Designing a nanobody against chorismate mutase

This site on chorismate mutase from Actinomycetes poses a problem of mixed chemistry. Its helices and loops place acidic and basic side chains beside hydrophobic ones and exposed backbone groups. A binder, here a 113-residue nanobody, has to cover greasy surface without leaving polar groups stranded away from water.

Target sequence: MLALRGATQVASNDPHEIVRATTELLRELVTRNALDPADLISIWFTASPDLTAAYPARAAREMGFVDVPLMCASEIDVPGGSPRAVRVLIHTHSARPRAEAAHVYLHGAASLRPDLVTGAPAGSVEA

Starting nanobody: DVQLQASGGGSVQAGGSLRLSCVASQNLSILYSMGWYRQVPGSQRERVALIFANFAFFAGSVEGRFTISRDNAKNSIYLQMNNLKPEDSAVYYCRARKKGRYWGQGTQVTVSS

The two are predicted to dock like this:
Amino acid sequence: MLALRGATQVASNDPHEIVRATTELLRELVTRNALDPADLISIWFTASPDLTAAYPARAAREMGFVDVPLMCASEIDVPGGSPRAVRVLIHTHSARPRAEAAHVYLHGAASLRPDLVTGAPAGSVEA
Amino acid sequence: DVQLQASGGGSVQAGGSLRLSCVASQNLSILYSMGWYRQVPGSQRERVALIFANFAFFAGSVEGRFTISRDNAKNSIYLQMNNLKPEDSAVYYCRARKKGRYWGQGTQVTVSS
Repeated sequence: MLALRGATQVASNDPHEIVRATTELLRELVTRNALDPADLISIWFTASPDLTAAYPARAAREMGFVDVPLMCASEIDVPGGSPRAVRVLIHTHSARPRAEAAHVYLHGAASLRPDLVTGAPAGSVEA
Repeated sequence: DVQLQASGGGSVQAGGSLRLSCVASQNLSILYSMGWYRQVPGSQRERVALIFANFAFFAGSVEGRFTISRDNAKNSIYLQMNNLKPEDSAVYYCRARKKGRYWGQGTQVTVSS
């Protein structure tokens, strides 16, 4: 079993932006980890407290992940926390070791884990 | 019981193109993930492309060169391979998966320098 993390940041509390950015994040996690939807155990989404316009899990349902249990939660409102953030935690069947997990941090969220941004040159946050 | 028939392999010069086809014996729901895998002797099968619903995913080594499509009316998926390189030479397999896994027969792709 393997757990995968990801995060992204949206420009505003807008339902289209939340769903688009979450779709982008999920696509990168699937691609970089060679995931198969049939192996997914669960997908957990969190949103910073300033994101209220859509459930990030809507992105997964629209991508066709209808057999995978999905959960959304609001993050605790810790002062100084990152604004407009969507985070994801995936559990999947896998024989791959934890060290091979490709965690994905997009846009403003890349600054949270610079050690996990693979292949990016200095000053770049693109996938 | 799902049967898959892969075809379209062959030999091509580097820089050339090939199109692989995979036909299923029955209509598959959108809940099946469909994909192409390749294997070089002595190695494990490696995923090249996956299509799930209308979303496509590719291995980094083929990104931008390969495309995958599904034709549900013909129970088929296709892999368009452009700008082929010698390292793309392998036996290619199509696969359908939901709870069970179903594999097609291999089709050889050989890319010469």

Numbering runs sequentially along each chain and follows no antibody scheme. All structures and effects on binding are a model's estimates, and none has been measured.

At the start, the binder's Ser33 in CDR1 hydrogen bonds to target Asp36, while Arg95 and Arg97 in CDR3 form salt bridges with it. Arg97 also pairs with target Asp39. CDR2 supplies aromatic packing, and framework Arg47 bonds to the backbone of target Ala34 and Leu35. Every mutation is made in the binder, on the running best, which begins as this starting design.

Following serine 33 to lysine and phenylalanine 58 to tryptophan, how does the binder compare with the running best?

Result: It is predicted to bind far worse, and no reliable pose emerges. Ser33 donates a hydrogen bond to target Asp36, whereas Phe58 in CDR2 only grazes target Thr31. Lysine suits an acid in charge but may be too long here, although the two mutations cannot be judged separately.

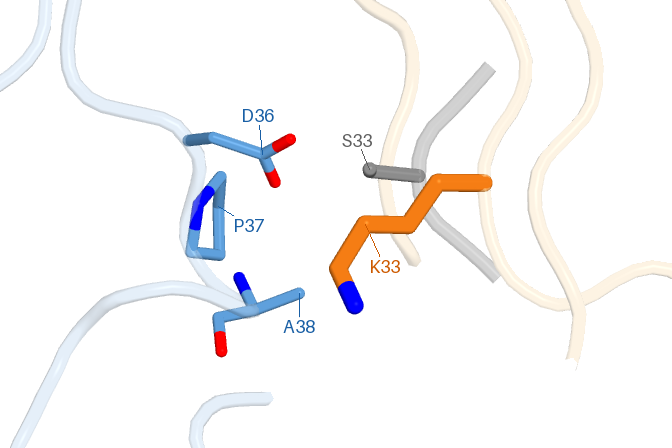
Serine 33 to lysine near target Asp36, Pro37 and Ala38, with the old side chain gray, the new one orange and target residues blue. Each close-up shows one of several predicted models, with close polar atoms joined by dashes; the description keeps to bonds found in a majority of the models.

How does leucine 50 to phenylalanine alter recognition of the target?

Result: Predicted recognition worsens. Either side chain at this CDR2 position just brushes target Leu35 and Pro37. However, Arg47 loses its packing on target Ala34 and its bond to the Leu35 backbone, and Phe57 leaves target Arg27. The ring may disturb its neighbours' fit.

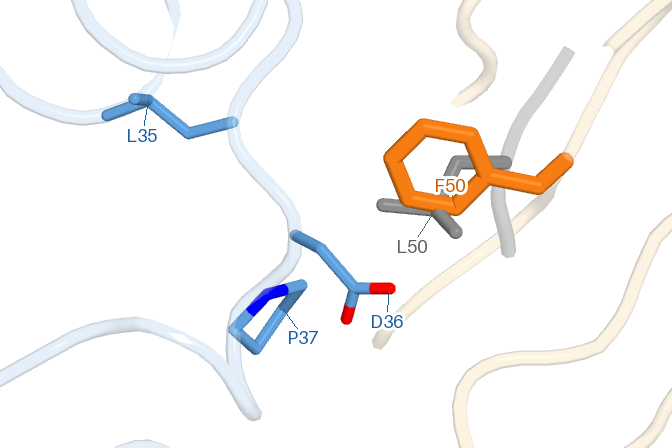
Leucine 50 to phenylalanine beside target Leu35, Asp36 and Pro37.

With leucine 31 to isoleucine and phenylalanine 52 to isoleucine, does the binder become less sticky toward the target?

Result: Yes, it is predicted to be less sticky. Phe52 in CDR2 lies against target Pro37, Gly64 and Phe65, and isoleucine no longer reaches Phe65. Position 31 in CDR1 also gives up its faint contacts. Shorter reach at 52 is a plausible cause, but either mutation could contribute.

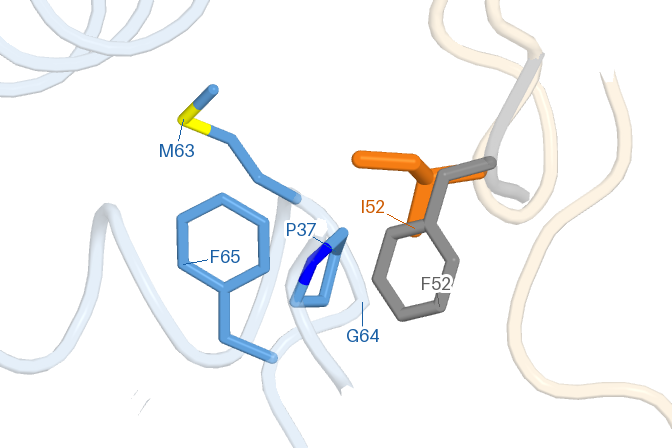
Phenylalanine 52 to isoleucine with target Pro37, Met63, Gly64 and Phe65.

After phenylalanine 58 to valine, how does binding compare with the running best?

Result: Predicted binding is comparable, and the mutation is not kept. Valine skims target Thr31 just as phenylalanine does, so the ring appears to add little to the interface.

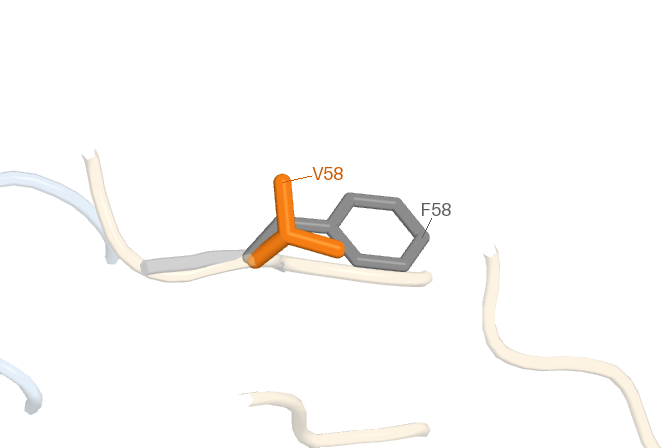
Phenylalanine 58 to valine, with no target residue near enough to draw.

What does phenylalanine 55 to glycine do to recognition?

Result: Predicted recognition is essentially unchanged, so the running best stands. This CDR2 position loses its packing on target Arg27 and Met63. New contacts may compensate: Tyr32 meets target Ala38, Asn54 bonds to the backbone of target Glu62, and Arg101 pairs with target Asp39.

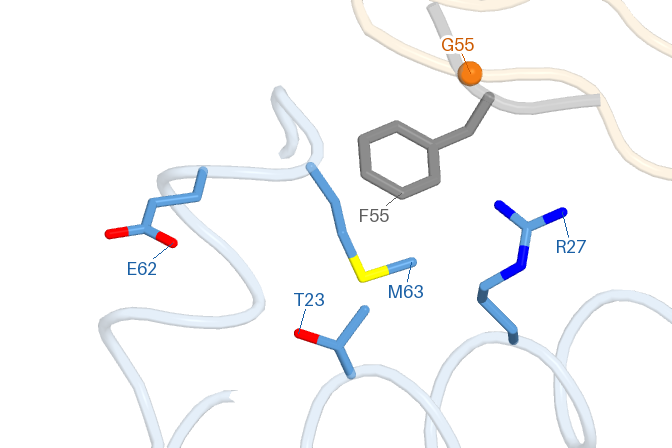
Phenylalanine 55 to glycine near target Thr23, Arg27, Glu62 and Met63.

Do leucine 31 to isoleucine and phenylalanine 52 to aspartate make the binder less sticky?

Result: Yes, far less in the prediction, which finds no convincing pose. The earlier design with Ile31 and Ile52 suffers less, and differs only at 52. Aspartate probably fares badly because its charge would be buried against the nonpolar patch around target Pro37 and Phe65.

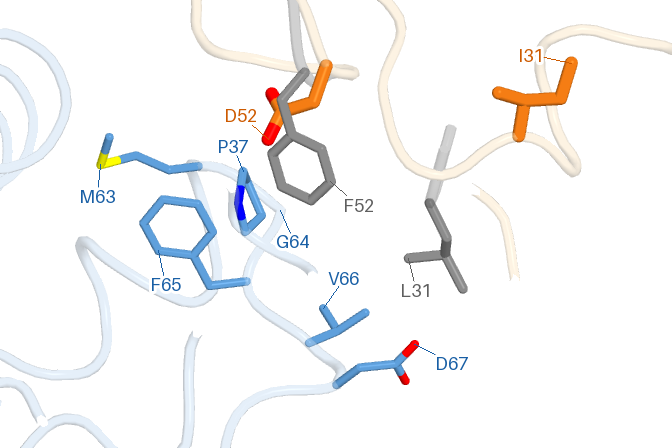
Phenylalanine 52 to aspartate and leucine 31 to isoleucine, laid onto the earlier pose beside target Pro37 and Met63 through Asp67.

Following tyrosine 32 to isoleucine, how does the binder compare with the running best?

Result: It is predicted to bind better and becomes the running best. Neither side chain at this CDR1 position touches the target steadily, so the effect is presumably indirect. Arg47 gains a bond to the backbone of target Val30, and Arg101 a salt bridge to target Asp39. Arg97 now packs against target Asp36 instead of pairing with its charge.

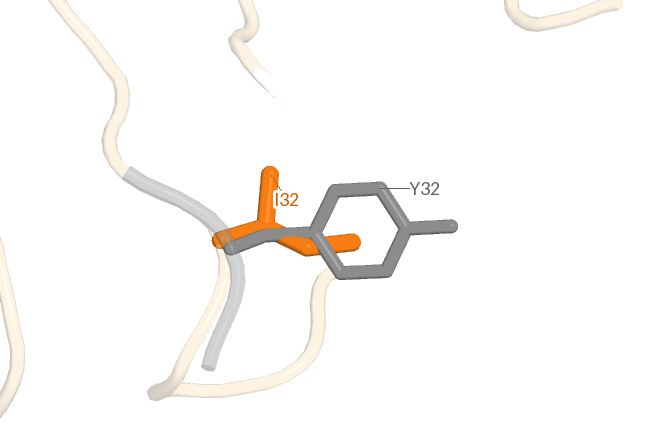
Tyrosine 32 to isoleucine, with no target residue close enough to show.

How does arginine 97 to histidine alter recognition?

Result: Predicted recognition worsens. Histidine hydrogen bonds to target Asp36 and still packs on Ala38, but the salt bridge to Asp39 is gone. The pose shifts, and the backbone of Ala56 loses its bond to target Arg27. Shorter and mostly neutral, histidine seems a poor substitute beside these acids.

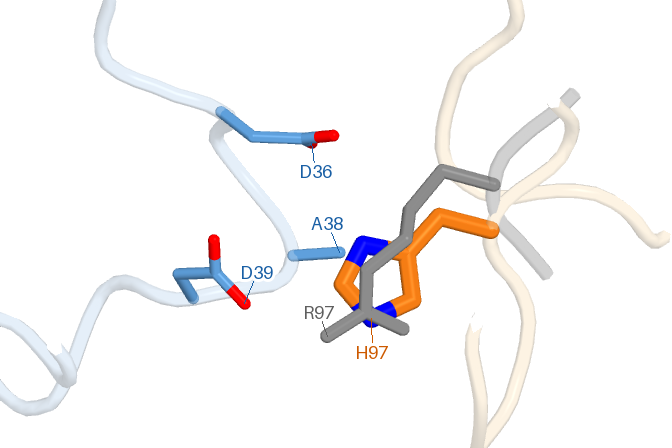
Arginine 97 to histidine with target Asp36, Ala38 and Asp39.

With arginine 97 to asparagine, does the binder become less sticky?

Result: Yes, its predicted grip weakens. Like histidine, asparagine bonds to target Asp36 and touches Ala38 while giving up Asp39. No other contacts change, which suggests that a neutral hydrogen bond cannot replace arginine's reach and charge.

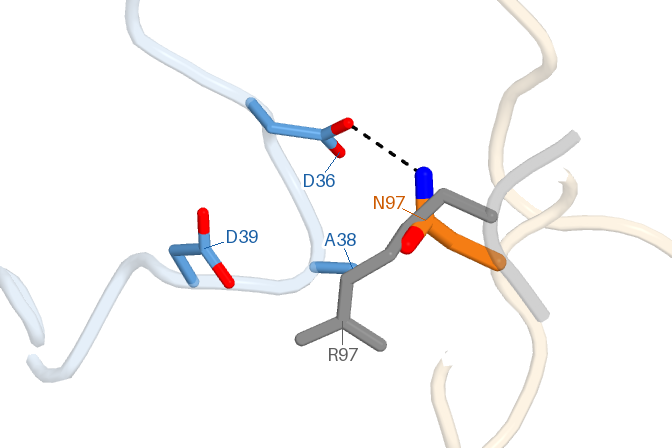
Arginine 97 to asparagine with target Asp36, Ala38 and Asp39.

After phenylalanine 55 to isoleucine, how does binding compare with the running best?

Result: Predicted binding is comparable, and Phe55 stays. Isoleucine keeps the packing on target Met63 but loses Arg27. As with glycine, the ring appears dispensable.

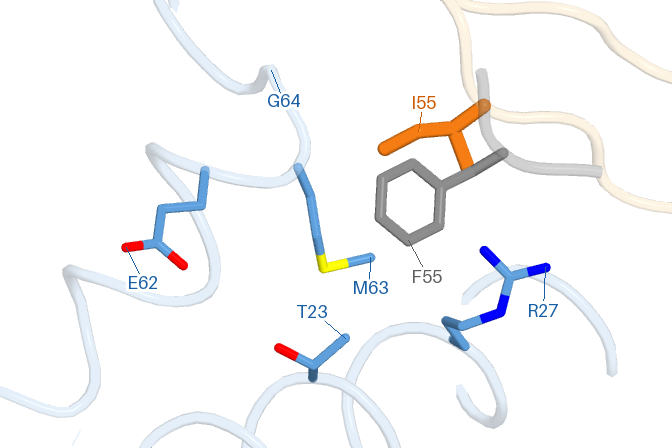
Phenylalanine 55 to isoleucine near target Thr23, Arg27, Glu62, Met63 and Gly64.

What does arginine 97 to leucine do to recognition?

Result: Predicted recognition worsens greatly. Leucine packs on target Pro37 and Ala38 but engages neither aspartate. As the pose shifts, Ser33 loses target Asp36, Arg47 loses Val30 and Phe52 loses Gly64. Leucine cannot even offer the hydrogen bond that histidine and asparagine make, which may explain the steeper fall.

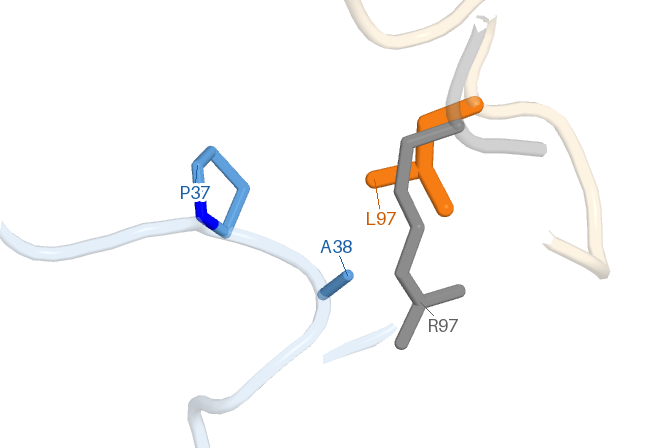
Arginine 97 to leucine near target Pro37 and Ala38, with the old binder laid onto the new pose.

Does phenylalanine 52 to methionine make the binder less sticky?

Result: No, it is predicted to be about equally sticky, and Phe52 is retained. Methionine covers the same target residues, Pro37, Gly64 and Phe65. Ile32 and Leu50 gain packing nearby, while Ser33 loses its bond to target Asp36. A long, flexible hydrophobic side chain can apparently stand in for the ring.

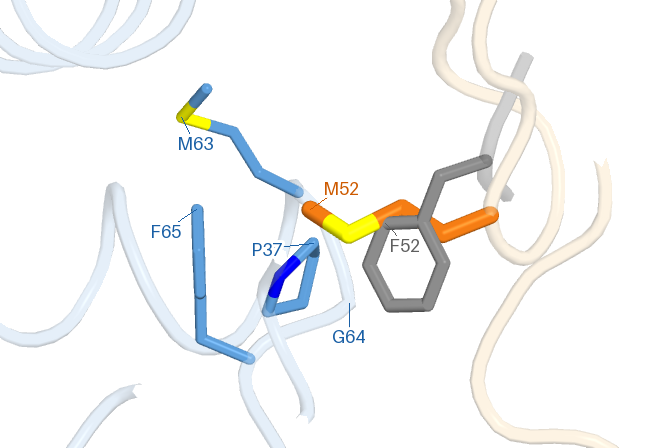
Phenylalanine 52 to methionine with target Pro37, Met63, Gly64 and Phe65.

Following leucine 50 to valine, how does the binder compare with the running best?

Result: It is predicted to bind far worse, with no dependable pose. Leu50's light contacts with target Leu35, Asp36 and Pro37 do not explain so large a loss. Since phenylalanine also does worse, leucine's particular shape may support the binding surface.

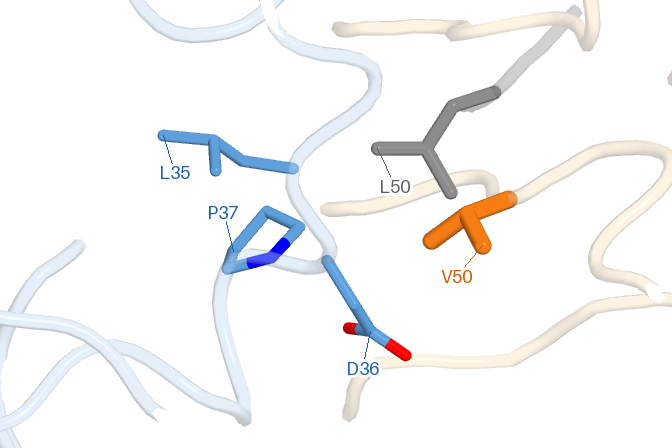
Leucine 50 to valine beside target Leu35, Asp36 and Pro37.

How does phenylalanine 57 to methionine alter recognition?

Result: Predicted recognition worsens. Phe57 in CDR2 rests on target Arg27, Val30 and Met63, whereas methionine keeps only Val30. The bonds from Ala56 to target Arg27 and from Arg47 to the Val30 backbone also disappear. A broad, rigid ring probably steadies this part of the interface.

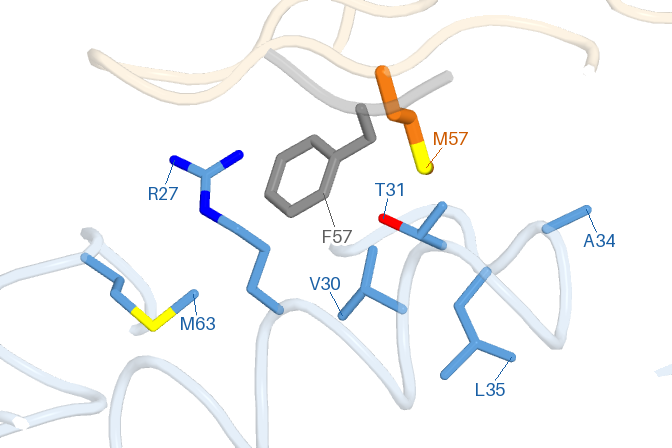
Phenylalanine 57 to methionine among target Arg27, Val30, Thr31, Ala34, Leu35 and Met63.

With alanine 53 to asparagine, does the binder become less sticky?

Result: No, it is predicted to be stickier, and Asn53 joins Ile32 in the running best. Alanine at this CDR2 position hardly reaches target Met63, but asparagine hydrogen bonds to that residue's backbone. Satisfying an exposed backbone group is the likely benefit. Ile32 also gains packing on target Ala38, while Arg97 loses its packing on Asp36.

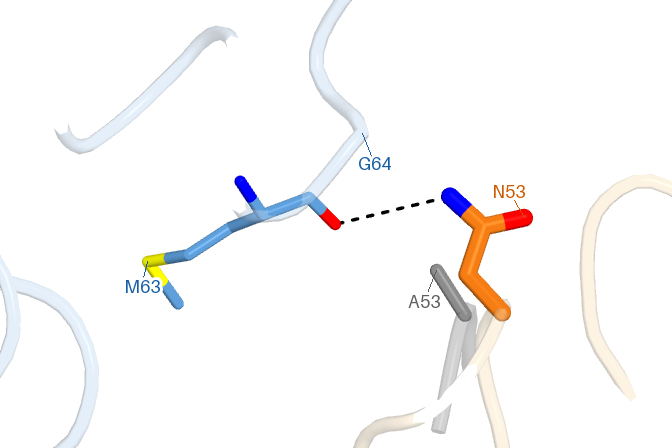
Alanine 53 to asparagine beside target Met63 and Gly64.

After arginine 95 to tyrosine, how does binding compare with the running best?

Result: Predicted binding is comparable, so Arg95 stays. A hydrogen bond to target Asp36 replaces the salt bridge. Unlike position 97, this position seems to manage with a neutral donor.

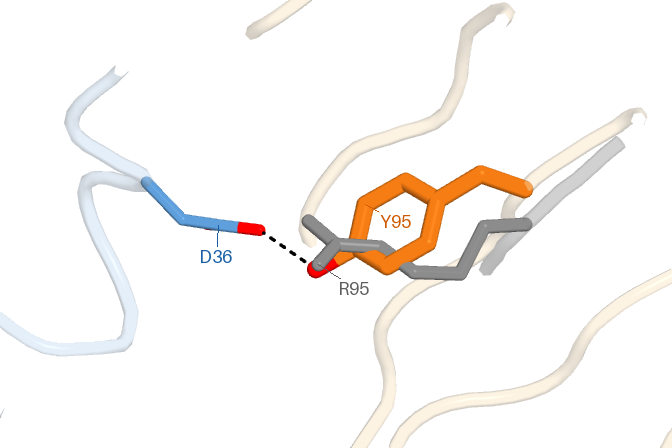
Arginine 95 to tyrosine beside target Asp36.

What do phenylalanine 55 to tyrosine and arginine 101 to serine do to recognition?

Result: Predicted recognition improves, and both mutations enter the running best. Phe55 by now packs only on target Met63, while tyrosine also reaches Arg27. Ser101 in CDR3 gives up the salt bridge to target Asp39. The pose shifts, and Arg97 takes over the salt bridge to target Asp36 from Arg95. The gain could come from added packing or less crowding of positive charges, and neither mutation can be credited alone.

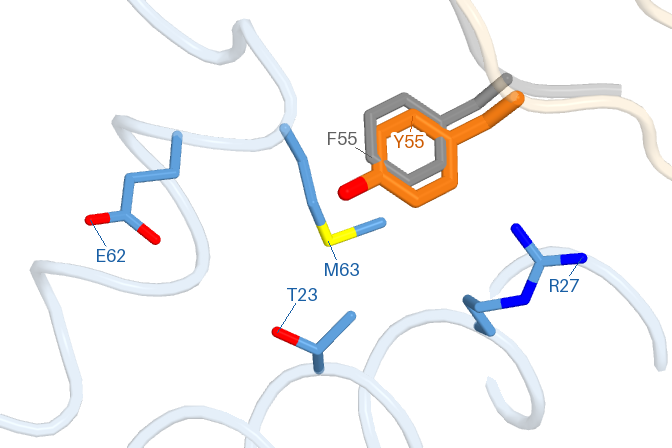
Phenylalanine 55 to tyrosine near target Thr23, Arg27, Glu62 and Met63.

Do phenylalanine 52 to leucine and asparagine 54 to isoleucine make the binder less sticky?

Result: Yes, predicted binding weakens, and neither is kept. Leucine still covers target Pro37, Gly64 and Phe65 and adds Met63, while position 54 in CDR2 makes no steady contact before or after. Asn53, however, loses its bond to the target Met63 backbone. Either mutation might have unsettled the loop.

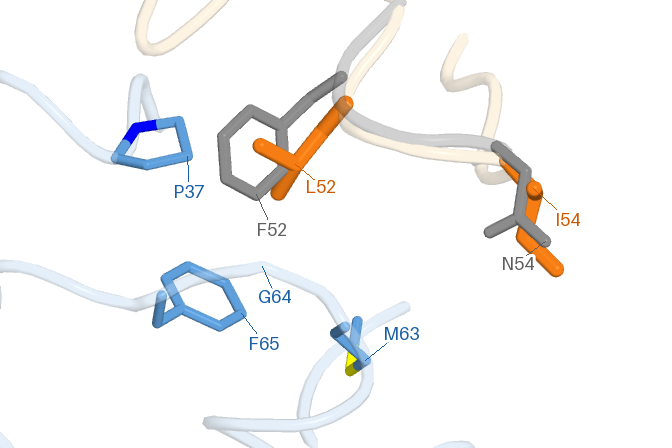
Phenylalanine 52 to leucine and asparagine 54 to isoleucine with target Pro37, Met63, Gly64 and Phe65.

The best design overall carries tyrosine 32 to isoleucine, alanine 53 to asparagine, phenylalanine 55 to tyrosine and arginine 101 to serine. It is predicted to bind far better than the starting nanobody, through a confidently modelled interface.

Final nanobody: DVQLQASGGGSVQAGGSLRLSCVASQNLSILISMGWYRQVPGSQRERVALIFNNYAFFAGSVEGRFTISRDNAKNSIYLQMNNLKPEDSAVYYCRARKKGSYWGQGTQVTVSS

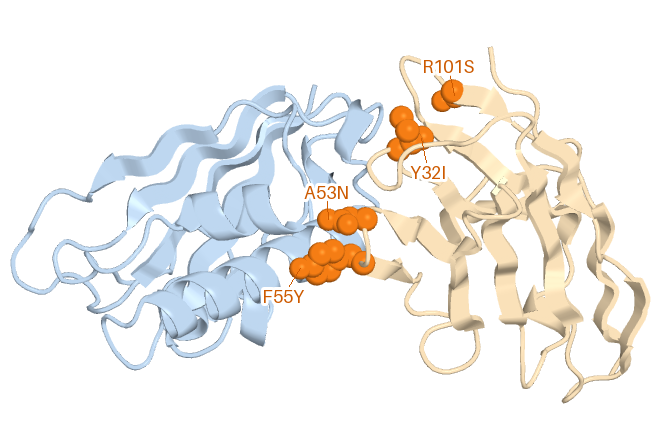
The whole final complex, with the target pale blue, the binder pale orange and the side chains that differ from the start as orange spheres.

The predictions favor a binder that meets target Asp36 and Asp39 with a long, positive side chain, Arg97, supported by Ser33's hydrogen bond to Asp36. They favor a sizeable hydrophobic residue at 52, phenylalanine or methionine, over target Pro37, Gly64 and Phe65, and an aromatic ring at 57 against target Arg27 and Val30. Hydrogen bonds complete the interface: Asn53 to the target Met63 backbone, Arg47 to the backbone of target Val30, Ala34 and Leu35, and the Ala56 backbone to target Arg27.

Leucine at 50 and isoleucine at 32 are preferred despite little direct contact. Positions 55, 58 and 95 tolerate the single substitutions tried, and the best design does without a charge at 101. The predictions argue against removing the charge at 97, placing an acid at 52, replacing the ring at 57 with methionine, and making residue 50 either larger or smaller.